The target is a DUF721 domain-containing protein from Saprospirales, possibly a single domain of it.

Target sequence: MRQTNDQTLKEALYAFLNTNEKVKNKLFLAKINDFWQSKMGASITRYTTNVELKKHTLYFTITSAPLRHELSFSKEKIKEMMNEMLGESFVEEVVIR

Starting nanobody binder, numbered sequentially along the chain: EVQLVESGGGVVQPGGSLRLSCVASRIIVGNRIMAWYRQTPGNQRDWLATILRDGLTNYADSVKGRFTVSRDNAKNTVYLQMNSLRPEDTALYYCRDDIYDYWGQGTLVTVSS

Backbone model:
């Protein structure tokens, strides 16, 4: 009984952590997308075809090579703006690709 | 702190031209993505034009061919040359540092007979 409860609790804990992390990432990605579309200039957002959040790394896919280069100088500022909006230091790295 | 000050607005007849200026302090416009927007009463601000650090420019379809964004780094100033103005171009025009989200106070352009 105690060994069965320990295994079931361990499985429930793993499922909770996986579900909680997956839910949190979806929520944060939705907030990031809304912020990007509403706060960045239209010339930036019209060339942004994909935004992904993998663990603590935020990826922006930018179809304009000159814009990609230009945004690479602002990666730290983008990270700071996103974390301020999220209310925690969740994003650790920004990748402009 | 950071200030963006637009000027050059006024009253002009349809088909006329105006040049707007945006003088910046506490930032270097040549190191920023600078943009022009306009707003009519009751509406959101509409993006018009952007100038990148390397001088590459982009325009909204509604103004392409009529408006030109440029800058003079020595004067730390961004310009919007507006040609072939139409009554629908009547608006309050704003300069913005797009990434850092600094806005000017705006300059009014009125296009009417």
């Amino acid at each position: 009984m105690r060994q069965t409860n320990d295994q079931t609790l361990k499985e429930a804990l793993y499922a909770f952590l996986n579900t909680n992390e997956k839910v949190k990432n979806k929520l944060f990605l939705a907030k990031i997308n809304d912020f990007w579309q509403s706060k960045m200039g239209a010339s930036i957002t019209r060339y942004t075809t994909n935004v992904e959040l993998k663990k603590h790394t935020l990826y922006f896919t930018i179809t304009s090579a000159p814009l990609r280069h230009e945004l690479s100088f602002s990666k730290e500022k983008i990270k700071e703006m996103m974390n301020e909006m999220l209310g925690e230091s969740f994003v650790e790295e920004v990748v402009i690709r | 702190e950071v200030q963006l000050v637009e000027s050059g607005g006024g009253v002009v007849q349809p088909g006329g031209s105006l040049r707007l200026s945006c003088v910046a302090s506490r930032i270097i416009v040549g190191n920023r993505i600078m943009a022009w927007y306009r707003q009519t009463p009751g509406n959101q601000r509409d993006w018009l034009a952007t100038i990148l650090r390397d001088g590459l420019t982009n325009y909204a379809d509604s103004v392409k061919g009529r408006f030109t964004v440029s800058r003079d780094n020595a004067k730390n100033t961004v310009y919007l040359q507006m040609n072939s103005l139409r009554p629908e171009d009547t608006a309050l025009y704003y300069c913005r540092d797009d990434i850092y989200d600094y806005w000017g106070q705006g300059t009014l352009v009125t296009v009417s007979s």

All structures and outcomes described here were predicted by computation, and none was measured experimentally.

Trial 1 introduced L52Q in the binder's CDR2, where Leu52 rested against target Pro66, Leu67 and Glu70. For this variant, predicted affinity held roughly steady, and the starting design was kept. The variant could not be placed reliably on the target, so the contacts did not explain why a polar side chain was tolerated.

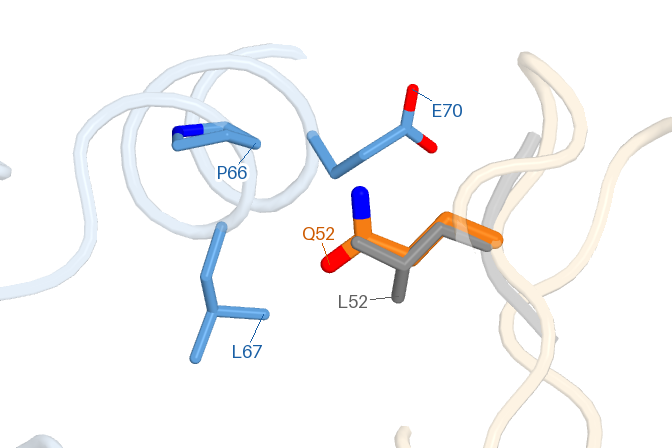
L52Q beside target Pro66, Leu67 and Glu70, with the old side chain in gray, the new one in orange and target residues in blue. Throughout, dashed lines are the polar contacts of just the one model drawn; the text goes by what most predictions agree on, which may be fewer bonds.

Trial 2 combined D54S/I99L. Binder Asp54, in CDR2, lay near the similarly charged target Glu70, and Ile99, in CDR3, touched target Ile44. The pair was expected to improve binding and was carried forward. Ser54 only grazed Glu70, Leu99 met both Ile44 and Met40, and binder Asp98 gained a backbone hydrogen bond with target Gly41. Binder Leu52 and Arg53 lost contact with target Leu67 and Phe73, respectively. Reduced charge repulsion, better hydrophobic fit or both may have helped.

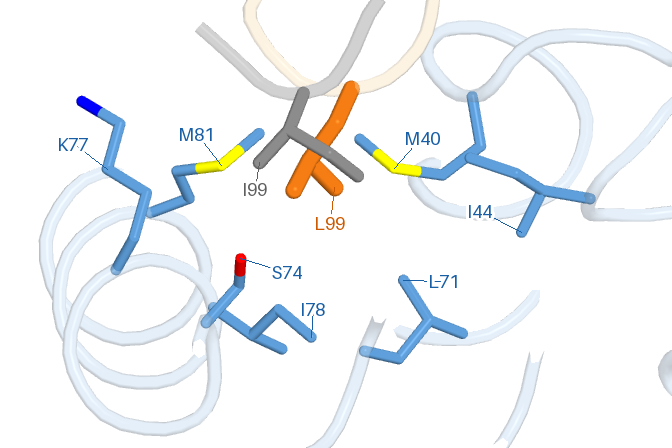
I99L among target Met40, Ile44, Leu71 and Ile78.

Trial 3 tested L52F, replacing a leucine that now contacted target Pro66 and Glu70. The model suggested a poorer binder than the best design so far, and the change was dropped. No dependable pose emerged. Since glutamine had been tolerated, the bulk of the ring was a plausible cause.

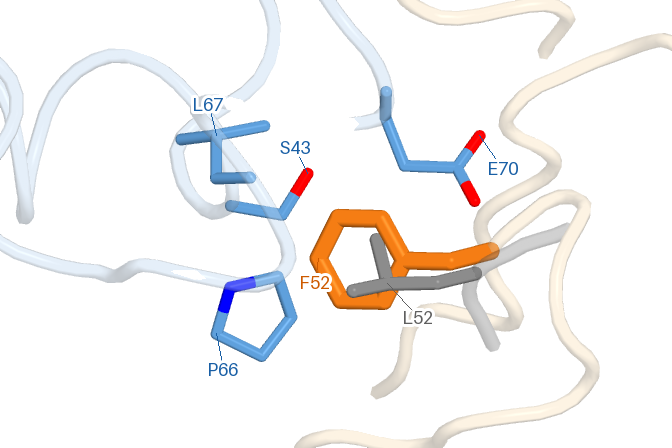
L52F near target Ser43, Pro66, Leu67 and Glu70.

Trial 4 paired N58D/Y100L. Binder Asn58, in CDR2, hydrogen-bonded to target Tyr47, while Tyr100, in CDR3, lay against target Lys77. This binder was a stronger predicted hit and became the best design so far. Asp58 kept the hydrogen bond and added a salt bridge to target Arg46. Leu100 still touched Lys77, although Leu99 lost target Met40. The new charge pair offered a likely explanation, but neither change was tested alone.

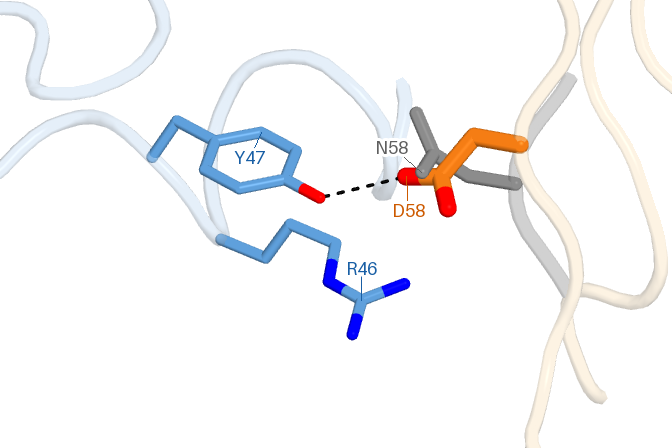
N58D with target Arg46 and Tyr47.

Trial 5 made the CDR3 change D98H. Binder Asp98 sat against target Gly41, sharing a backbone hydrogen bond with it, and also hydrogen-bonded to target Ser43. Swapped into the best design so far, histidine severely impaired modelled binding and was rejected. The pose was uncertain. Aspartate probably suited this spot because a small, negative hydrogen-bond acceptor complements the exposed backbone amides at the start of a helix.

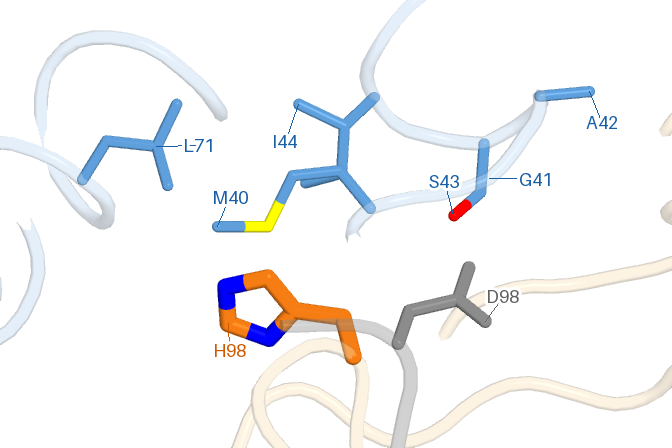
D98H beside target Gly41, Ala42, Ser43 and Ile44.

Trial 6 joined R53Y/D98T. Binder Arg53, in CDR2, touched target Glu70 and Phe73 and held Glu70 through a salt bridge and a backbone hydrogen bond. Asp98 was bonded to target Gly41 and Ser43. Carrying both changes, the binder was predicted to bind far worse and was set aside. Its placement was unresolved. Losing the carboxylate may have hurt again, though the arginine's charge disappeared with it.

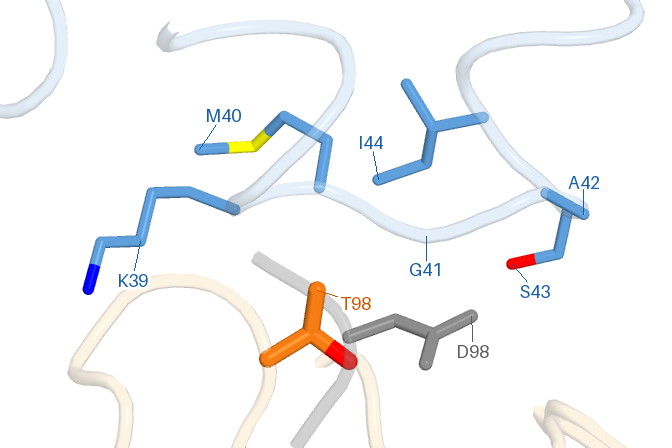
D98T near target Gly41, Ala42 and Ser43.

Trial 7 tested R53Q/D58Y, replacing binder residues that formed salt bridges with target Glu70 and Arg46, respectively. For this variant, computed affinity declined, and neither change was kept. Gln53 retained only the backbone hydrogen bond to Glu70. Tyr58 leaned on target Tyr47 and hydrogen-bonded to target Ser64, while binder Ile33 lost Glu70. These neutral contacts apparently did not make up for the missing charge pairs.

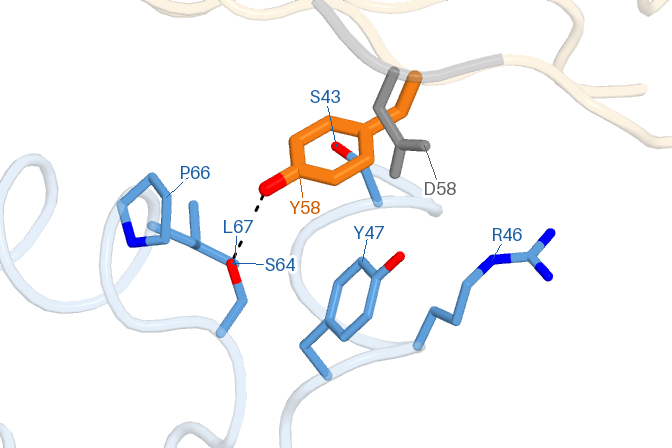
D58Y among target Arg46, Tyr47 and Ser64.

Trial 8 introduced D58H/L100F. Binder Asp58 bonded to target Arg46 and Tyr47, and Leu100 touched target Lys77. The combination was expected to weaken binding and was discarded. His58 lay against Tyr47 without either polar bond, Phe100 stayed on Lys77, and binder Leu52 lost target Glu70. The missing salt bridge was a likely cost, although the return of a ring at position 100 could also have contributed.

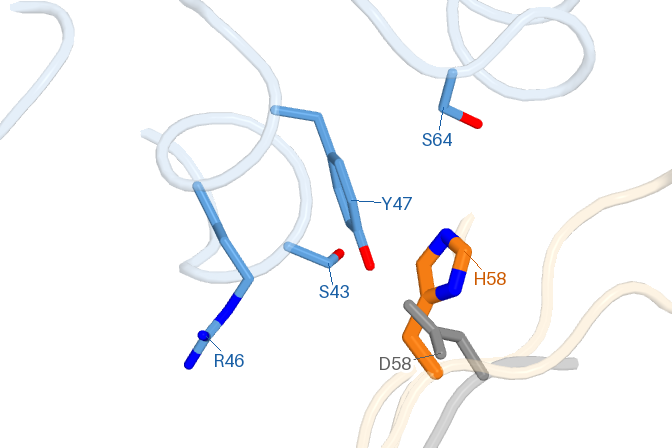
D58H near target Arg46 and Tyr47.

Trial 9 combined D58F/L99I, exchanging the binder aspartate that engaged target Arg46 and Tyr47 and the leucine resting on target Ile44. The result was likely a much poorer binder, according to the model, and was not retained. Phe58 touched Tyr47 but offered no charge to Arg46. Ile99 contacted target Met40 as well as Ile44, suggesting that extra hydrophobic contact could not substitute for the aspartate's polar bonds.

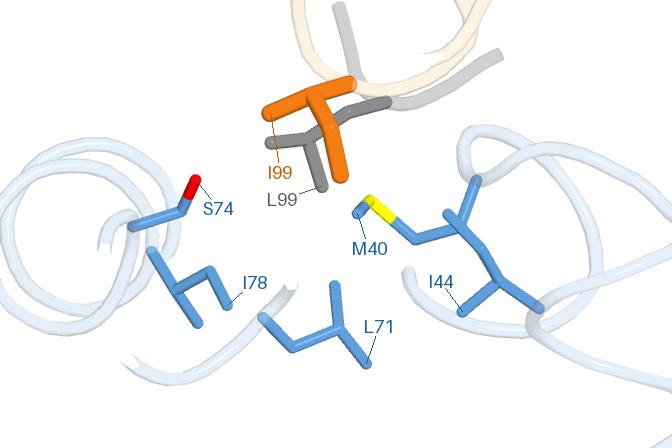
L99I among target Met40, Ile44, Leu71 and Ile78.

Trial 10 made D58E/D98L. Binder Asp58 paired with target Arg46 and Tyr47, and Asp98 with target Gly41 and Ser43. This binder was a far weaker predicted hit and was dropped. No trustworthy pose was obtained. Leucine's side chain cannot accept hydrogen bonds, which may have accounted for the loss, so whether the longer glutamate could serve at position 58 remained open.

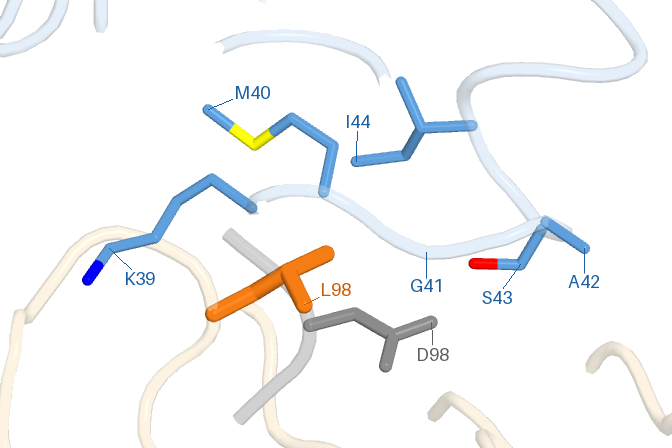
D98L beside target Gly41, Ala42, Ser43 and Ile44.

Trial 11 changed CDR2 with T50I/R53G. Binder Thr50 touched and hydrogen-bonded to target Ser43, while Arg53 engaged target Glu70 and Phe73. In the best design so far, these changes impaired modelled binding and were rejected. Ile50 still touched Ser43 but lacked a hydroxyl to bond with it, and Gly53 kept only the backbone hydrogen bond to Glu70. Either side chain's lost interactions could have been responsible.

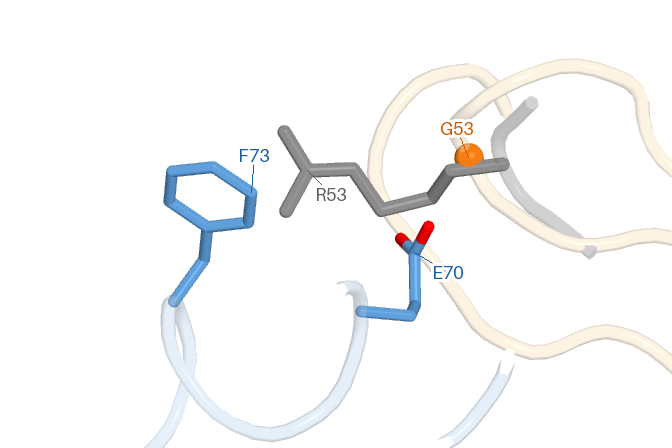
R53G with target Glu70 and Phe73.

Trial 12 paired R53F/D98A, replacing the binder arginine on target Glu70 and Phe73 and the aspartate bonded to target Gly41 and Ser43. Carrying them, the binder was predicted to bind much worse and was not kept. Phe53 preserved the arginine's contacts except the salt bridge, whereas Ala98 merely brushed target Lys39 and Met40. Binder Leu99 regained Met40, but Ile33, Tyr37 and Trp47 lost their links to target Glu70, Ala42 and Arg46, respectively. This wider loosening suggested that Asp98 might help seat the binder.

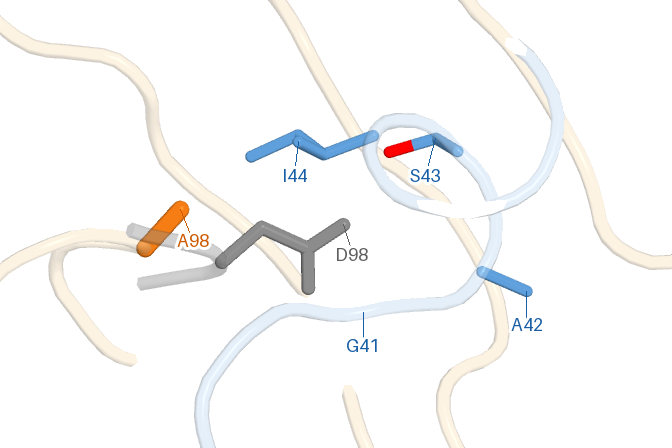
D98A near target Gly41, Ala42, Ser43 and Ile44.

Trial 13 tested D58P/R96T. Binder Asp58 bonded to target Arg46 and Tyr47, and Arg96, in CDR3, hydrogen-bonded to the backbone of target Lys39. For this variant, predicted affinity fell sharply, and it was discarded. The binding geometry was uncertain. Proline may have strained the backbone besides removing the charge, and threonine was probably too short to reach Lys39.

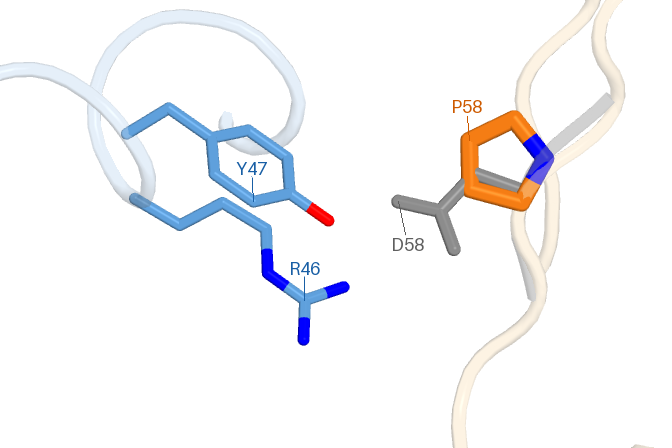
D58P near target Arg46 and Tyr47, with the variant laid onto the earlier design's pose.

Trial 14 introduced L52I/R53Y. Binder Leu52 contacted target Pro66, Leu67 and Glu70, and Arg53 contacted target Glu70 and Phe73. The pair was expected to weaken binding and was left behind. Ile52 no longer reached Leu67. Tyr53 kept its packing and backbone bond with Glu70 but lost the salt bridge and Phe73, and binder Ile33 lost Glu70. Poorer shape and charge matching may both have mattered.

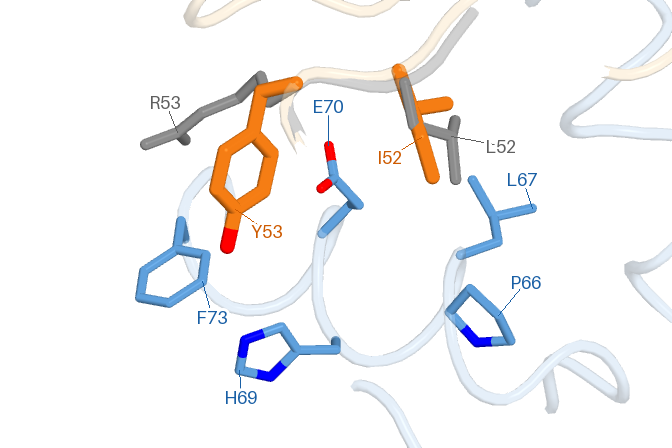
L52I/R53Y beside target Pro66, Leu67, Glu70 and Phe73.

Trial 15 combined R53N/L99I, replacing the binder arginine salt-bridged to target Glu70 and the leucine on target Ile44. The prediction indicated a poorer binder than the best design so far, which remained in place. Asn53 kept the backbone bond and packing with Glu70 but neither the salt bridge nor target Phe73. Ile99 traded Ile44 for target Met40 and Leu71. Binder Ser54 gained a hydrogen bond to Glu70 as Ile33 lost contact with it, and that neutral bond was apparently insufficient compensation.

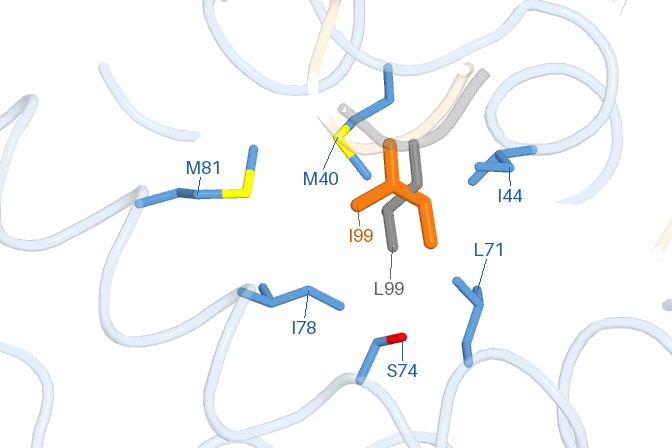
L99I among target Met40, Ile44 and Leu71.

Trial 16 altered CDR3 with R96S/L99P. Binder Arg96 bonded to the backbone of target Lys39, and Leu99 lay on target Ile44. This binder was a much weaker computed hit and was rejected. It had no well-defined pose. Serine probably lacked the arginine's reach, and proline may have distorted the loop next to Asp98.

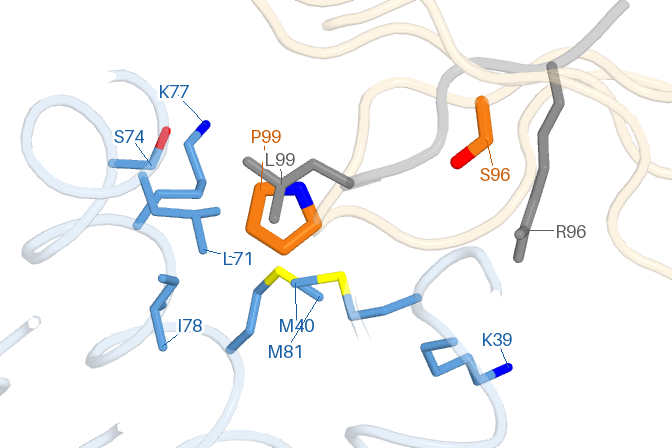
R96S/L99P near target Lys39, Met40, Leu71 and Ile78.

Trial 17 made N31M in the binder's CDR1, where Asn31 had no consistent contact with the target. The change greatly boosted modelled binding and was carried forward. Met31 made no consistent contact either, but neighboring Arg32 now formed a salt bridge with target Glu70 and lay against target Phe73, and binder Ile33 gained target Leu67. Binder Arg53 gave up its bonds to Glu70, and Trp47 lost target Ser43. Methionine probably acted indirectly, favoring a CDR1 conformation in which Arg32 took over from Arg53.

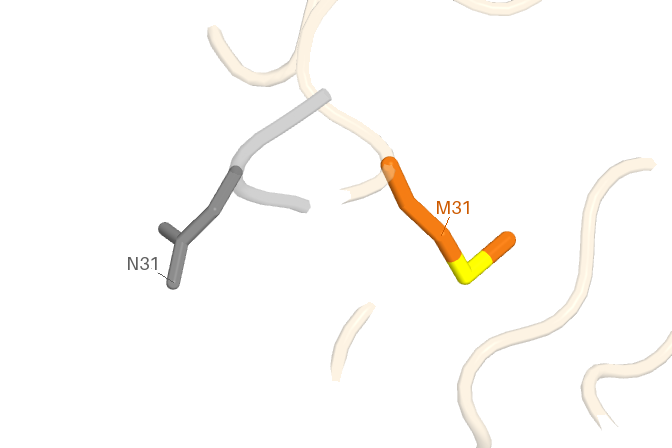
N31M, with the old binder laid onto the new pose and no target residue close enough to be drawn.

Trial 18 tested I33E/L52F. Binder Ile33 nestled among target Ile44, Leu67, Glu70 and Leu71, while Leu52 touched target Pro66 and Leu67. Carrying both changes, the binder was predicted to bind far worse, and they were dropped. No reliable pose was found. Glutamate would presumably bring a negative charge into a largely hydrophobic patch beside Glu70, and L52F alone had already been unfavorable.

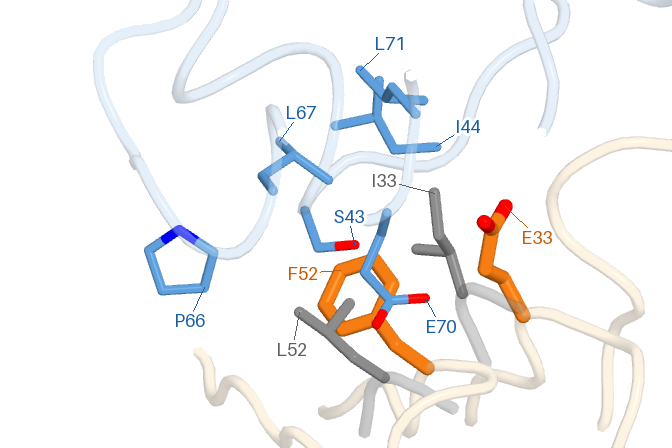
I33E/L52F near target Ile44, Pro66, Leu67, Glu70 and Leu71.

The best design overall came from trial 17 and carried N31M/D54S/N58D/I99L/Y100L. It was predicted to bind far better than the starting nanobody, with a confidently modelled interface.

Final binder sequence: EVQLVESGGGVVQPGGSLRLSCVASRIIVGMRIMAWYRQTPGNQRDWLATILRSGLTDYADSVKGRFTVSRDNAKNTVYLQMNSLRPEDTALYYCRDDLLDYWGQGTLVTVSS

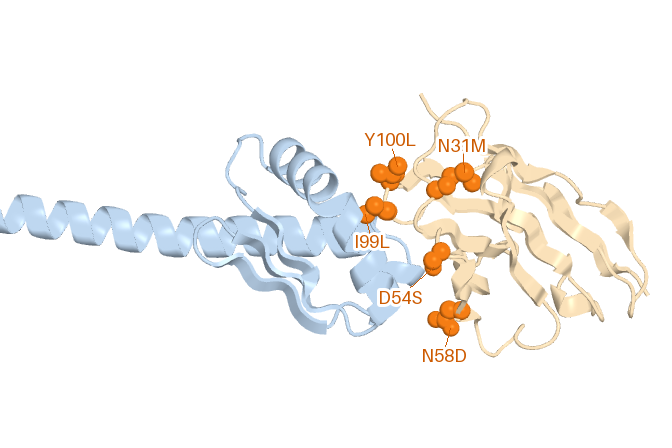
The whole final complex, with the target in pale blue, the binder in pale orange and side chains that differ from the start as orange spheres.

The predictions favored a binder that combined aliphatic packing with well-placed charges. Binder Ile33, Leu52, Leu56 and Leu99 together covered target Ile44, Pro66, Leu67, Leu71 and Ile78, with Leu100 against target Lys77. Aspartate at binder position 98, bonding along target Gly41 to Ser43, was the best-supported requirement, since every variant lacking it fared far worse. Around it, binder Thr50 offered a hydroxyl to target Ser43, Tyr37 and Trp47 engaged target Ala42, and the long Arg96 reached the backbone of target Lys39. Aspartate was also favored at position 58, facing target Arg46 and Tyr47, although it was only varied alongside other changes. Target Glu70 and Phe73 were best met by an arginine, first at binder position 53 and finally at 32, apparently helped by Met31.

The predictions argued against replacing Asp98 or placing phenylalanine at position 52. Less certainly, because the changes came in pairs, they disfavored acidic residues near target Glu70 at binder positions 33 and 54, aromatic rings at 58, short side chains at 96, and proline at 58 or 99.